Shaping a minibinder for an Acidaminobacter ACT domain-containing protein

The starting design is an 81-residue minibinder that sets a strand and a helix against its target, an ACT domain-containing protein from Acidaminobacter. All structures and binding effects here are computed predictions, not experimental findings.

The target sequence, possibly one domain of the protein: MTKKLHAKVDHGVDGLIRVLSTLRRREFDVVGVEMEEHEGALWITLDAPDQTTDRALDHVRKLYGVHDVRWVR

The starting binder: EEFEDVDAEFEGFAEKVREALEKYPGVRLKLQKFRDYVLVVIEKDGEEVLRVKAPYVDREEERFEKLKDIVLLVEILLRKN

A model of the two together, with the target as the first chain:
């Protein structure tokens, strides 16, 4: 099952790197990434059971320069 | 082949990323320059796994910084662990 996380990141691609590194370190399966760097808008598609994906939100919300973290589908 | 949409001014970046991709089978990098932005697409086994739309910057130093960031993204996404 896939779920898409939305976030706003400061610092463009550096913000994206921070989010991806955290999700990979926590062993979430990232199957898709989409970003509009000008807007700082980031969408990450995870493939995981619904029960474990809520932890991904919590980990990302703690990151410096990352805001508005929410599921979008 | 995998870089046919890339403008000549990004050729050096494309070569560096191609070298990094040699250790990741089934991976393609596509770079496309539009008037106002650059589109970076990474595919694995024919499926798109990353798409970044970034503003195009005409300054050489900023282009090199973006190249380094993109190389890091490729390595994070394609590194096994």
């Amino acid at each position: 099952m896939t779920k898409k996380l939305h976030a706003k990141v400061d610092h463009g691609v550096d913000g994206l790197i921070r989010v991806l590194s955290t999700l990979r370190r926590r062993e979430f399966d990232v199957v898709g990434v989409e970003m509009e760097e000008h807007e700082g808008a980031l969408w990450i598609t995870l493939d995981a059971p619904d029960q474990t994906t809520d932890r991904a939100l919590d980990h990302v919300r703690k990151l410096y320069g990352v805001h508005d973290v929410r599921w979008v589908r | 082949e995998e870089f046919e949409d890339v403008d000549a001014e990004f050729e050096g970046f494309a070569e560096k990323v191609r070298e990094a991709l040699e250790k990741y089978p089934g991976v393609r990098l596509k770079l496309q320059k539009f008037r106002d932005y650059v589109l970076v697409v990474i595919e694995k086994d024919g499926e798109e796994v990353l798409r970044v739309k970034a503003p195009y910057v005409d300054r050489e130093e900023e282009r090199f910084e973006k190249l380094k960031d993109i190389v890091l993204l490729v390595e994070i996404l394609l590194r096994k662990n």

The binder's third strand, from V49 to P55, runs along a target strand, forming backbone hydrogen bonds with target V33, M35 and E37. Its second helix covers target V13, L16, I17, L20 and R24. Each variant is built on and compared with the current lead, initially this design.

Are K53E, A54E and K66E predicted to let the binder engage the target more strongly? Binder K53 pairs its backbone with target M35 and E37 and touches E36, while A54 rests against target E37 and K66 forms a salt bridge to it. No, far less strongly, and no reliable pose emerges. Crowding acids around target E36 and E37 probably causes repulsion, though no swap is isolated.

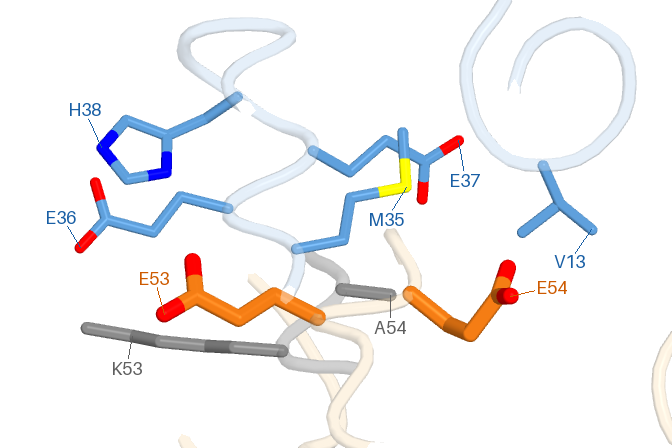
K53E and A54E near target V13, M35, E36, E37 and H38, with old side chains gray, new ones orange and target residues blue. The close-ups each come from a single predicted structure, whose polar contacts are dashed; the description keeps to bonds found in a majority of the models.

Is V52G, which removes a strand side chain lying against target M35, worth pursuing for binding? No, it is predicted to bind far worse. The binder cannot be placed confidently. Glycine likely leaves a hollow and loosens the pairing strand.

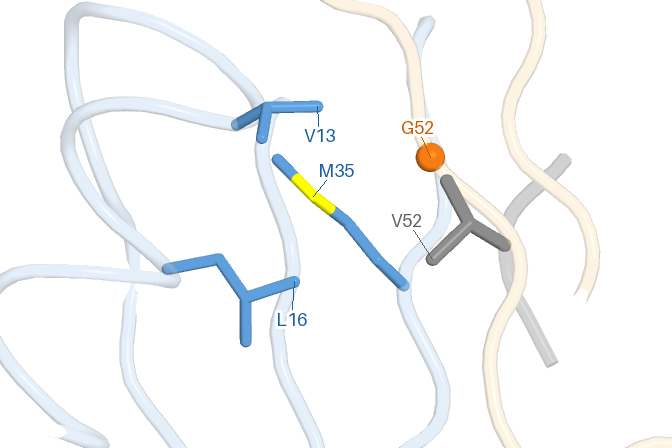
V52G with target V13, L16 and M35.

Does D69I improve predicted binding? Binder D69 touches target V13 and I17 and sits near the like charge of D14. No, the variant is expected to bind worse. Isoleucine keeps the V13 and I17 contacts, and binder R51 and L77 gain contacts with target E34 and V33, respectively. These contacts do not explain the drop.

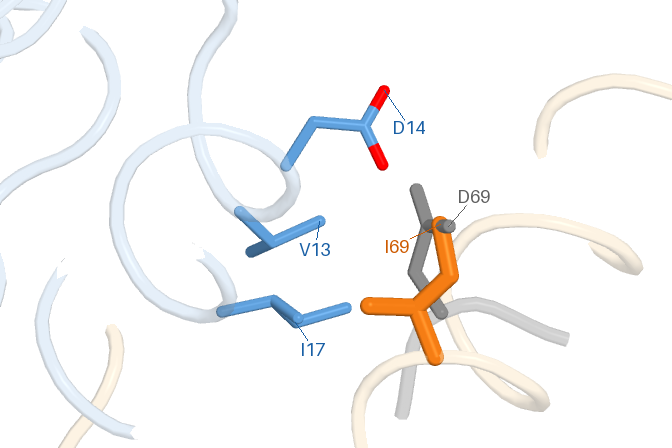
D69I with target V13, D14 and I17.

Does Y37F, at a second-strand position with no steady target contact, leave affinity intact? Yes, computed affinity is about the same. Phenylalanine makes no lasting contact either, so the hydroxyl seems dispensable.

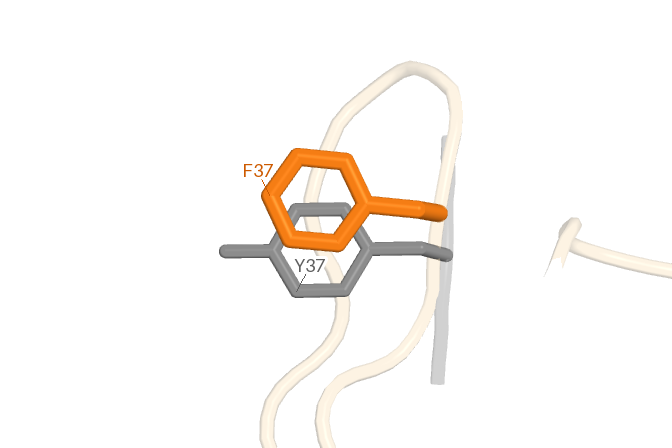
Y37F, with no target residue close enough to draw.

Will L50E, I76M and L77E strengthen the modelled interaction? Binder L50 meets target V33, I76 meets L20 and R24, and L77 just grazes L20 and V33. No, predicted binding is far weaker, with no dependable pose. Placing glutamates against a hydrophobic surface is a likely cause, but methionine's effect cannot be separated.

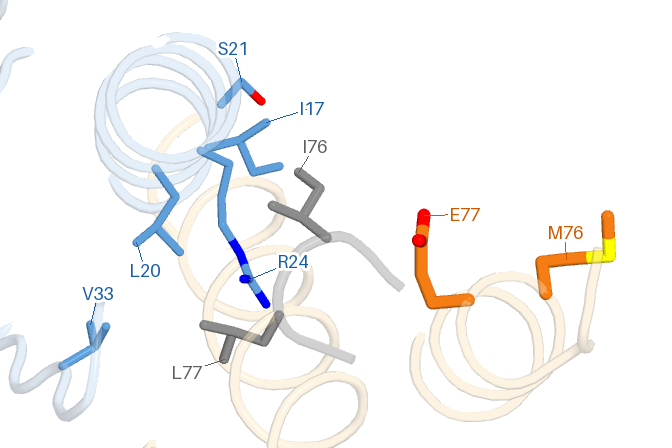
I76M and L77E laid onto the earlier design's pose, with target I17, L20, S21, R24 and V33.

Is a variant with R51L, L72A and L73R worth pursuing? Binder R51 pairs its backbone with target V33 and M35, L72 touches target I17, and L73 covers L16 and I17. No, it is predicted to bind far worse. Its placement is uncertain. Arginine facing nonpolar side chains is a plausible culprit, though the other swaps may contribute.

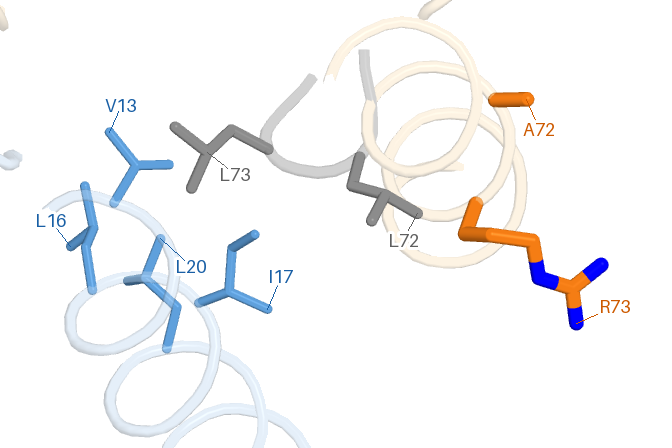
L73R and L72A laid onto the earlier design's pose, with target V13, L16, I17 and L20.

Does K53L help, replacing the lysine that touches target E36 and pairs with M35 and E37? No, predicted binding stays about the same. Leucine keeps all these contacts, probably because the hydrogen bonds come from the backbone and need no particular side chain.

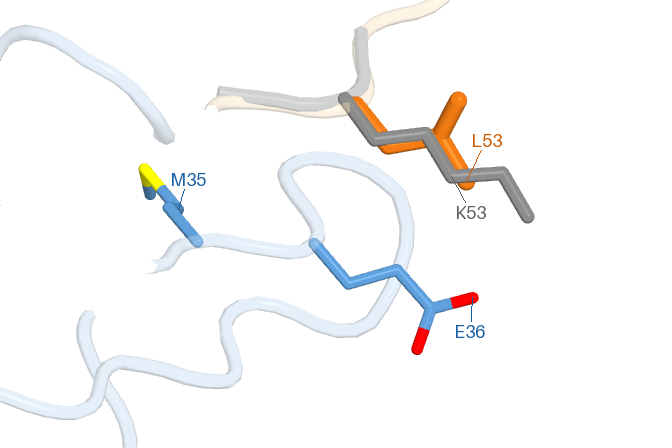
K53L with target M35 and E36.

Does D69K, reversing the charge beside target V13, D14 and I17, leave affinity unchanged? No, predicted affinity increases. Lysine still lies against V13 and I17 and now forms a salt bridge with D14. Since isoleucine fares worse here, the gain probably requires attraction as well as the loss of repulsion. This variant becomes the current lead.

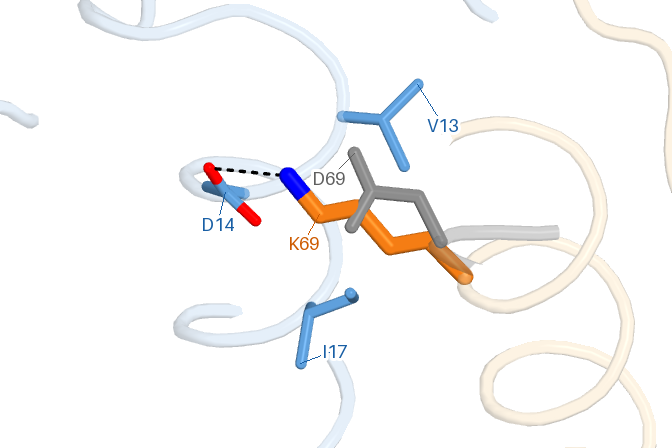
D69K with target V13, D14 and I17.

Will V52M, L77S and R79E tighten the modelled grip? Binder V52 touches target M35, L77 now covers target L20, V30 and V33, and loop residue R79 leans on target R24, hydrogen bonding through its backbone despite their like charges. No, predicted binding is far weaker. M52 reaches V13 as well as M35, E79 keeps the hydrogen bond, and S77 only brushes L20 and R24. Lost hydrophobic cover at 77 or crowding at 52 could be responsible.

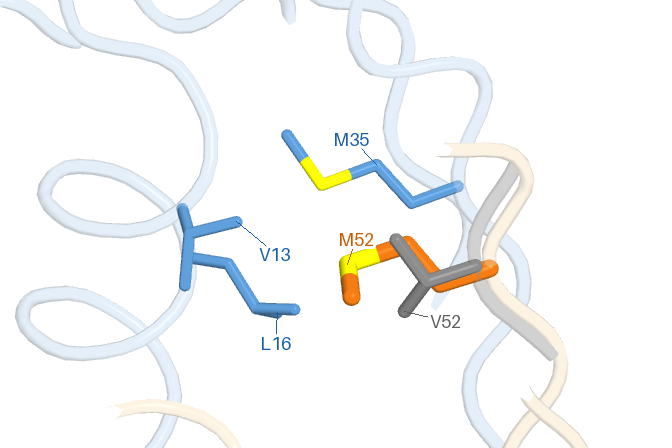
V52M with target V13, L16 and M35.

Is combining A54K, P55K and L72Y worthwhile? Binder A54 touches target E37, P55 touches E37 and H38, and L72 touches I17. No, the variant is expected to bind worse. K54 gains a salt bridge to E37, K55 retains only H38, and Y72 stays on I17. Losing proline's fit may outweigh the new charge pair, but the swaps are not tested separately.

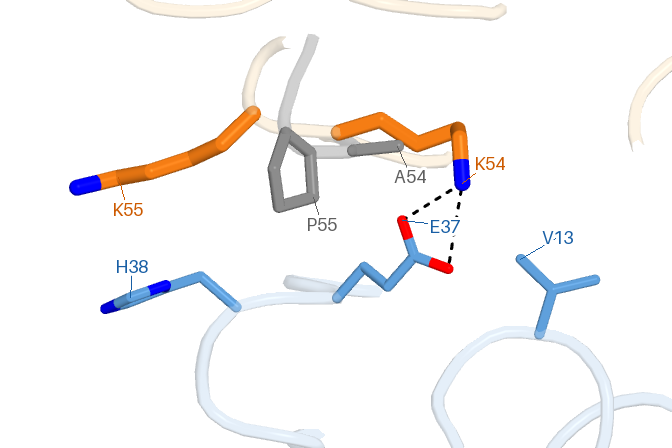
P55K and A54K with target V13, E37 and H38.

Do Y37F, K53L and L73I together improve predicted binding? Binder Y37 has no regular partner, K53 pairs with the target strand and touches E36, and L73 sits on target L16 and I17. Yes, computed binding goes up. F37 now meets target H38, L53 keeps the backbone bonds but leaves E36, and I73 retains leucine's partners. Y37F and K53L each change little in the starting design, which hints at L73I or a joint effect. All three carry forward in the current lead.

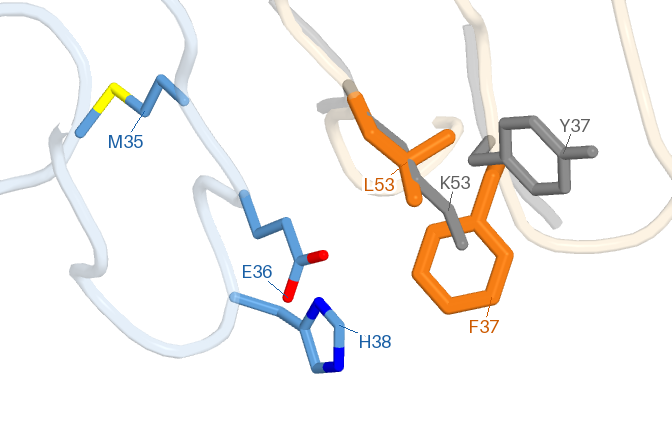
K53L and Y37F with target M35, E36 and H38.

Does affinity survive L72P, at the helix position touching target I17? No, predicted affinity drops. Proline makes no steady target contact, and binder I76 loses its backbone hydrogen bond to target R24. Lacking a backbone amide hydrogen, proline probably distorts the helix.

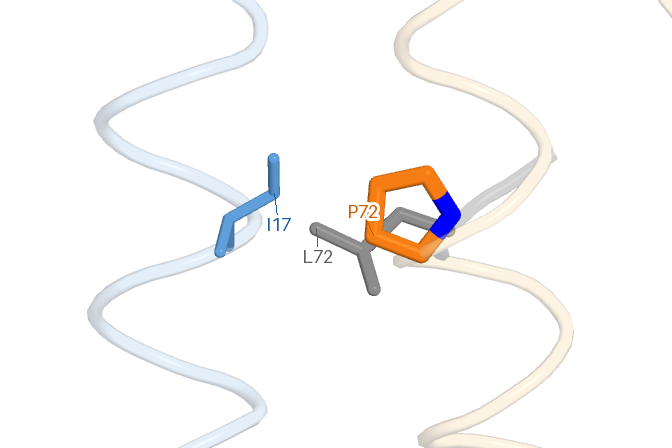
L72P with target I17.

Will L72E, replacing that same leucine beside target I17, strengthen engagement? No, predicted binding is about as strong. Glutamate still touches I17, though binder R51 loses contact with target E34. This position may be exposed enough to keep a charge in water. The current lead keeps leucine.

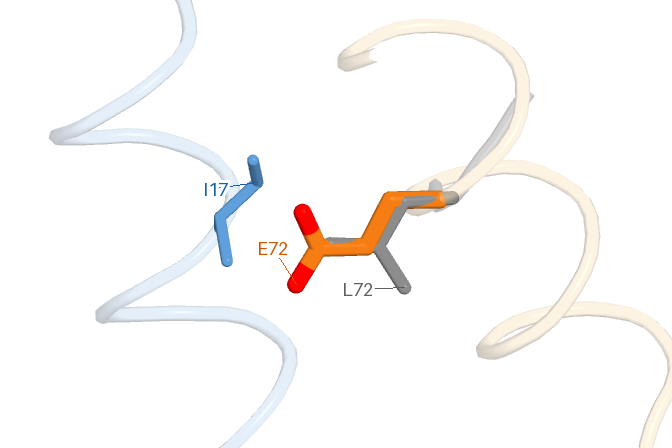
L72E with target I17.

Is the V71I, V74A and I76L variant worth pursuing? Binder V71 and V74 make no consistent target contact, while I76 touches target L20 and R24 and hydrogen bonds to R24 through its backbone. Yes, it is predicted to bind better, and it becomes the current lead. L76 keeps L20 and the hydrogen bond but no longer nestles against R24, and I71 and A74 stay off the interface. The contacts neither explain the gain nor single out a swap.

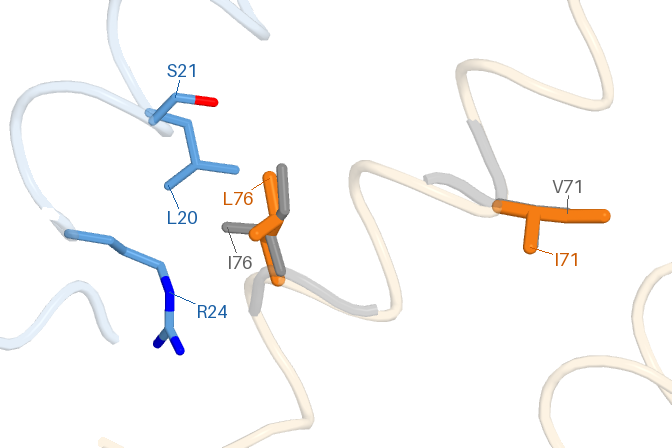
I76L and V71I with target L20, S21 and R24.

Does K33Q, at a first-strand position with no lasting target contact, help the binder? No, predicted binding stays about the same. Glutamine finds no steady partner either, which likely explains the indifference, and the swap is not kept.

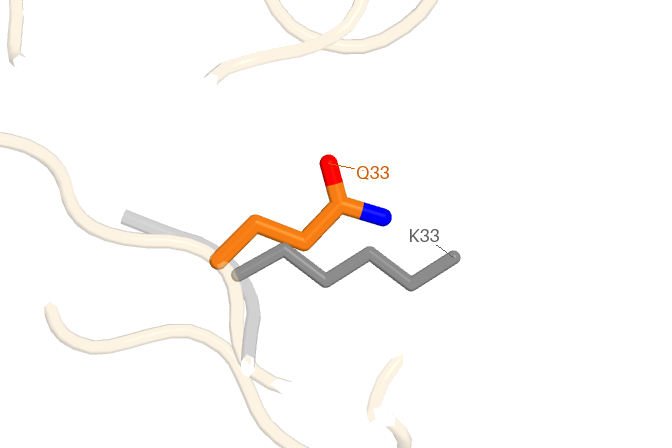
K33Q, with no target residue close enough to draw.

Does R79D leave affinity intact? Binder R79 hydrogen bonds through its backbone to target R24, with their positive charges close together. Yes, modelled affinity is essentially unchanged. Aspartate keeps the bond, and binder K80 gains a salt bridge to target D29 and a hydrogen bond to the V30 backbone. Such loop contacts may be too exposed to add much. The current lead stands.

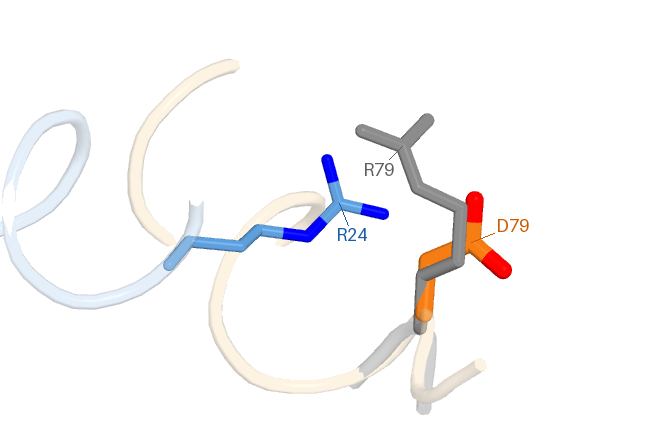
R79D with target R24.

Will I73V, shortening a side chain that touches target V13, L16 and I17, let the binder engage more strongly? Yes, predicted binding is stronger. Valine meets L16, I17 and L20. Binder I70 gains target V13 and K66 settles against E37, while binder K69 leaves V13 and L72 eases off I17. The smaller residue may let the helix seat better. This variant becomes the current lead.

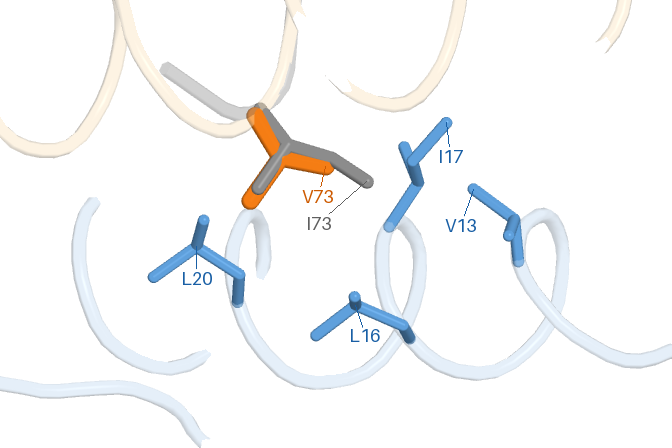
I73V with target V13, L16, I17 and L20.

Is L72E worth pursuing now that the leucine only skims target I17? Not for binding, which is predicted to stay about the same. Glutamate has no steady target contact, and binder K69 no longer presses against target D14. Position 72 again appears peripheral, and leucine stays.

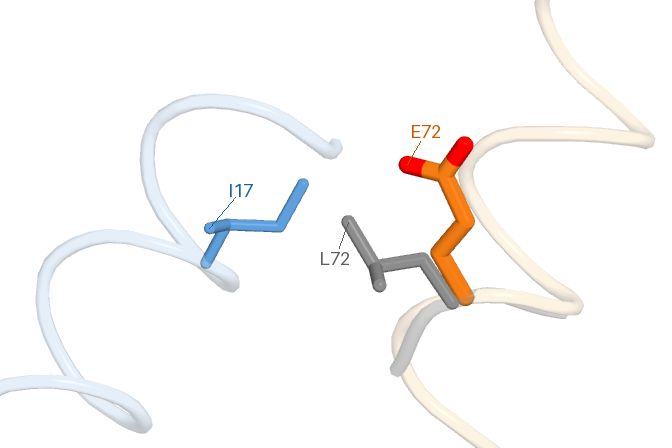
L72E with target I17.

The best design overall is the lead produced by I73V. It carries Y37F, K53L, D69K, V71I, L73V, V74A and I76L relative to the start, and is predicted to bind far better, with a confidently modelled interface.

Its sequence: EEFEDVDAEFEGFAEKVREALEKYPGVRLKLQKFRDFVLVVIEKDGEEVLRVLAPYVDREEERFEKLKKIILVAELLLRKN

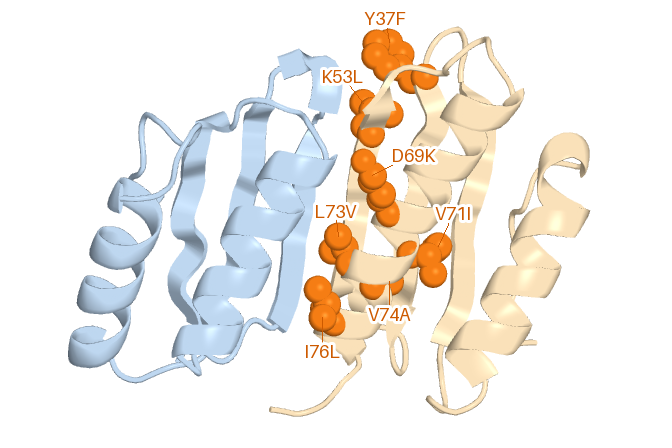
The final complex, with the target pale blue, the binder pale orange and side chains that differ from the start as orange spheres.

What does this target want from a binder? The predictions favor a strand whose backbone at 49, 51 and 53 pairs with target V33, M35 and E37, with valine at 52 against M35. Position 53 accepts lysine or leucine. Alongside it they favor an unbroken helix with a hydrophobic face: a small branched valine at 73 over target L16, I17 and L20, and aliphatic residues at 76 and 77 toward L20, V30 and V33. Lysine at 69 suits target D14, and the best design retains K66 opposite target E37.

The predictions disfavor glycine at 52, isoleucine at 69 and proline at 72, although 72 tolerates glutamate. Less certainly, because those swaps come in groups, they argue against acids facing target E36 and E37, and against charged or small polar residues in place of the binder's hydrophobic side chains at 50, 73 and 77.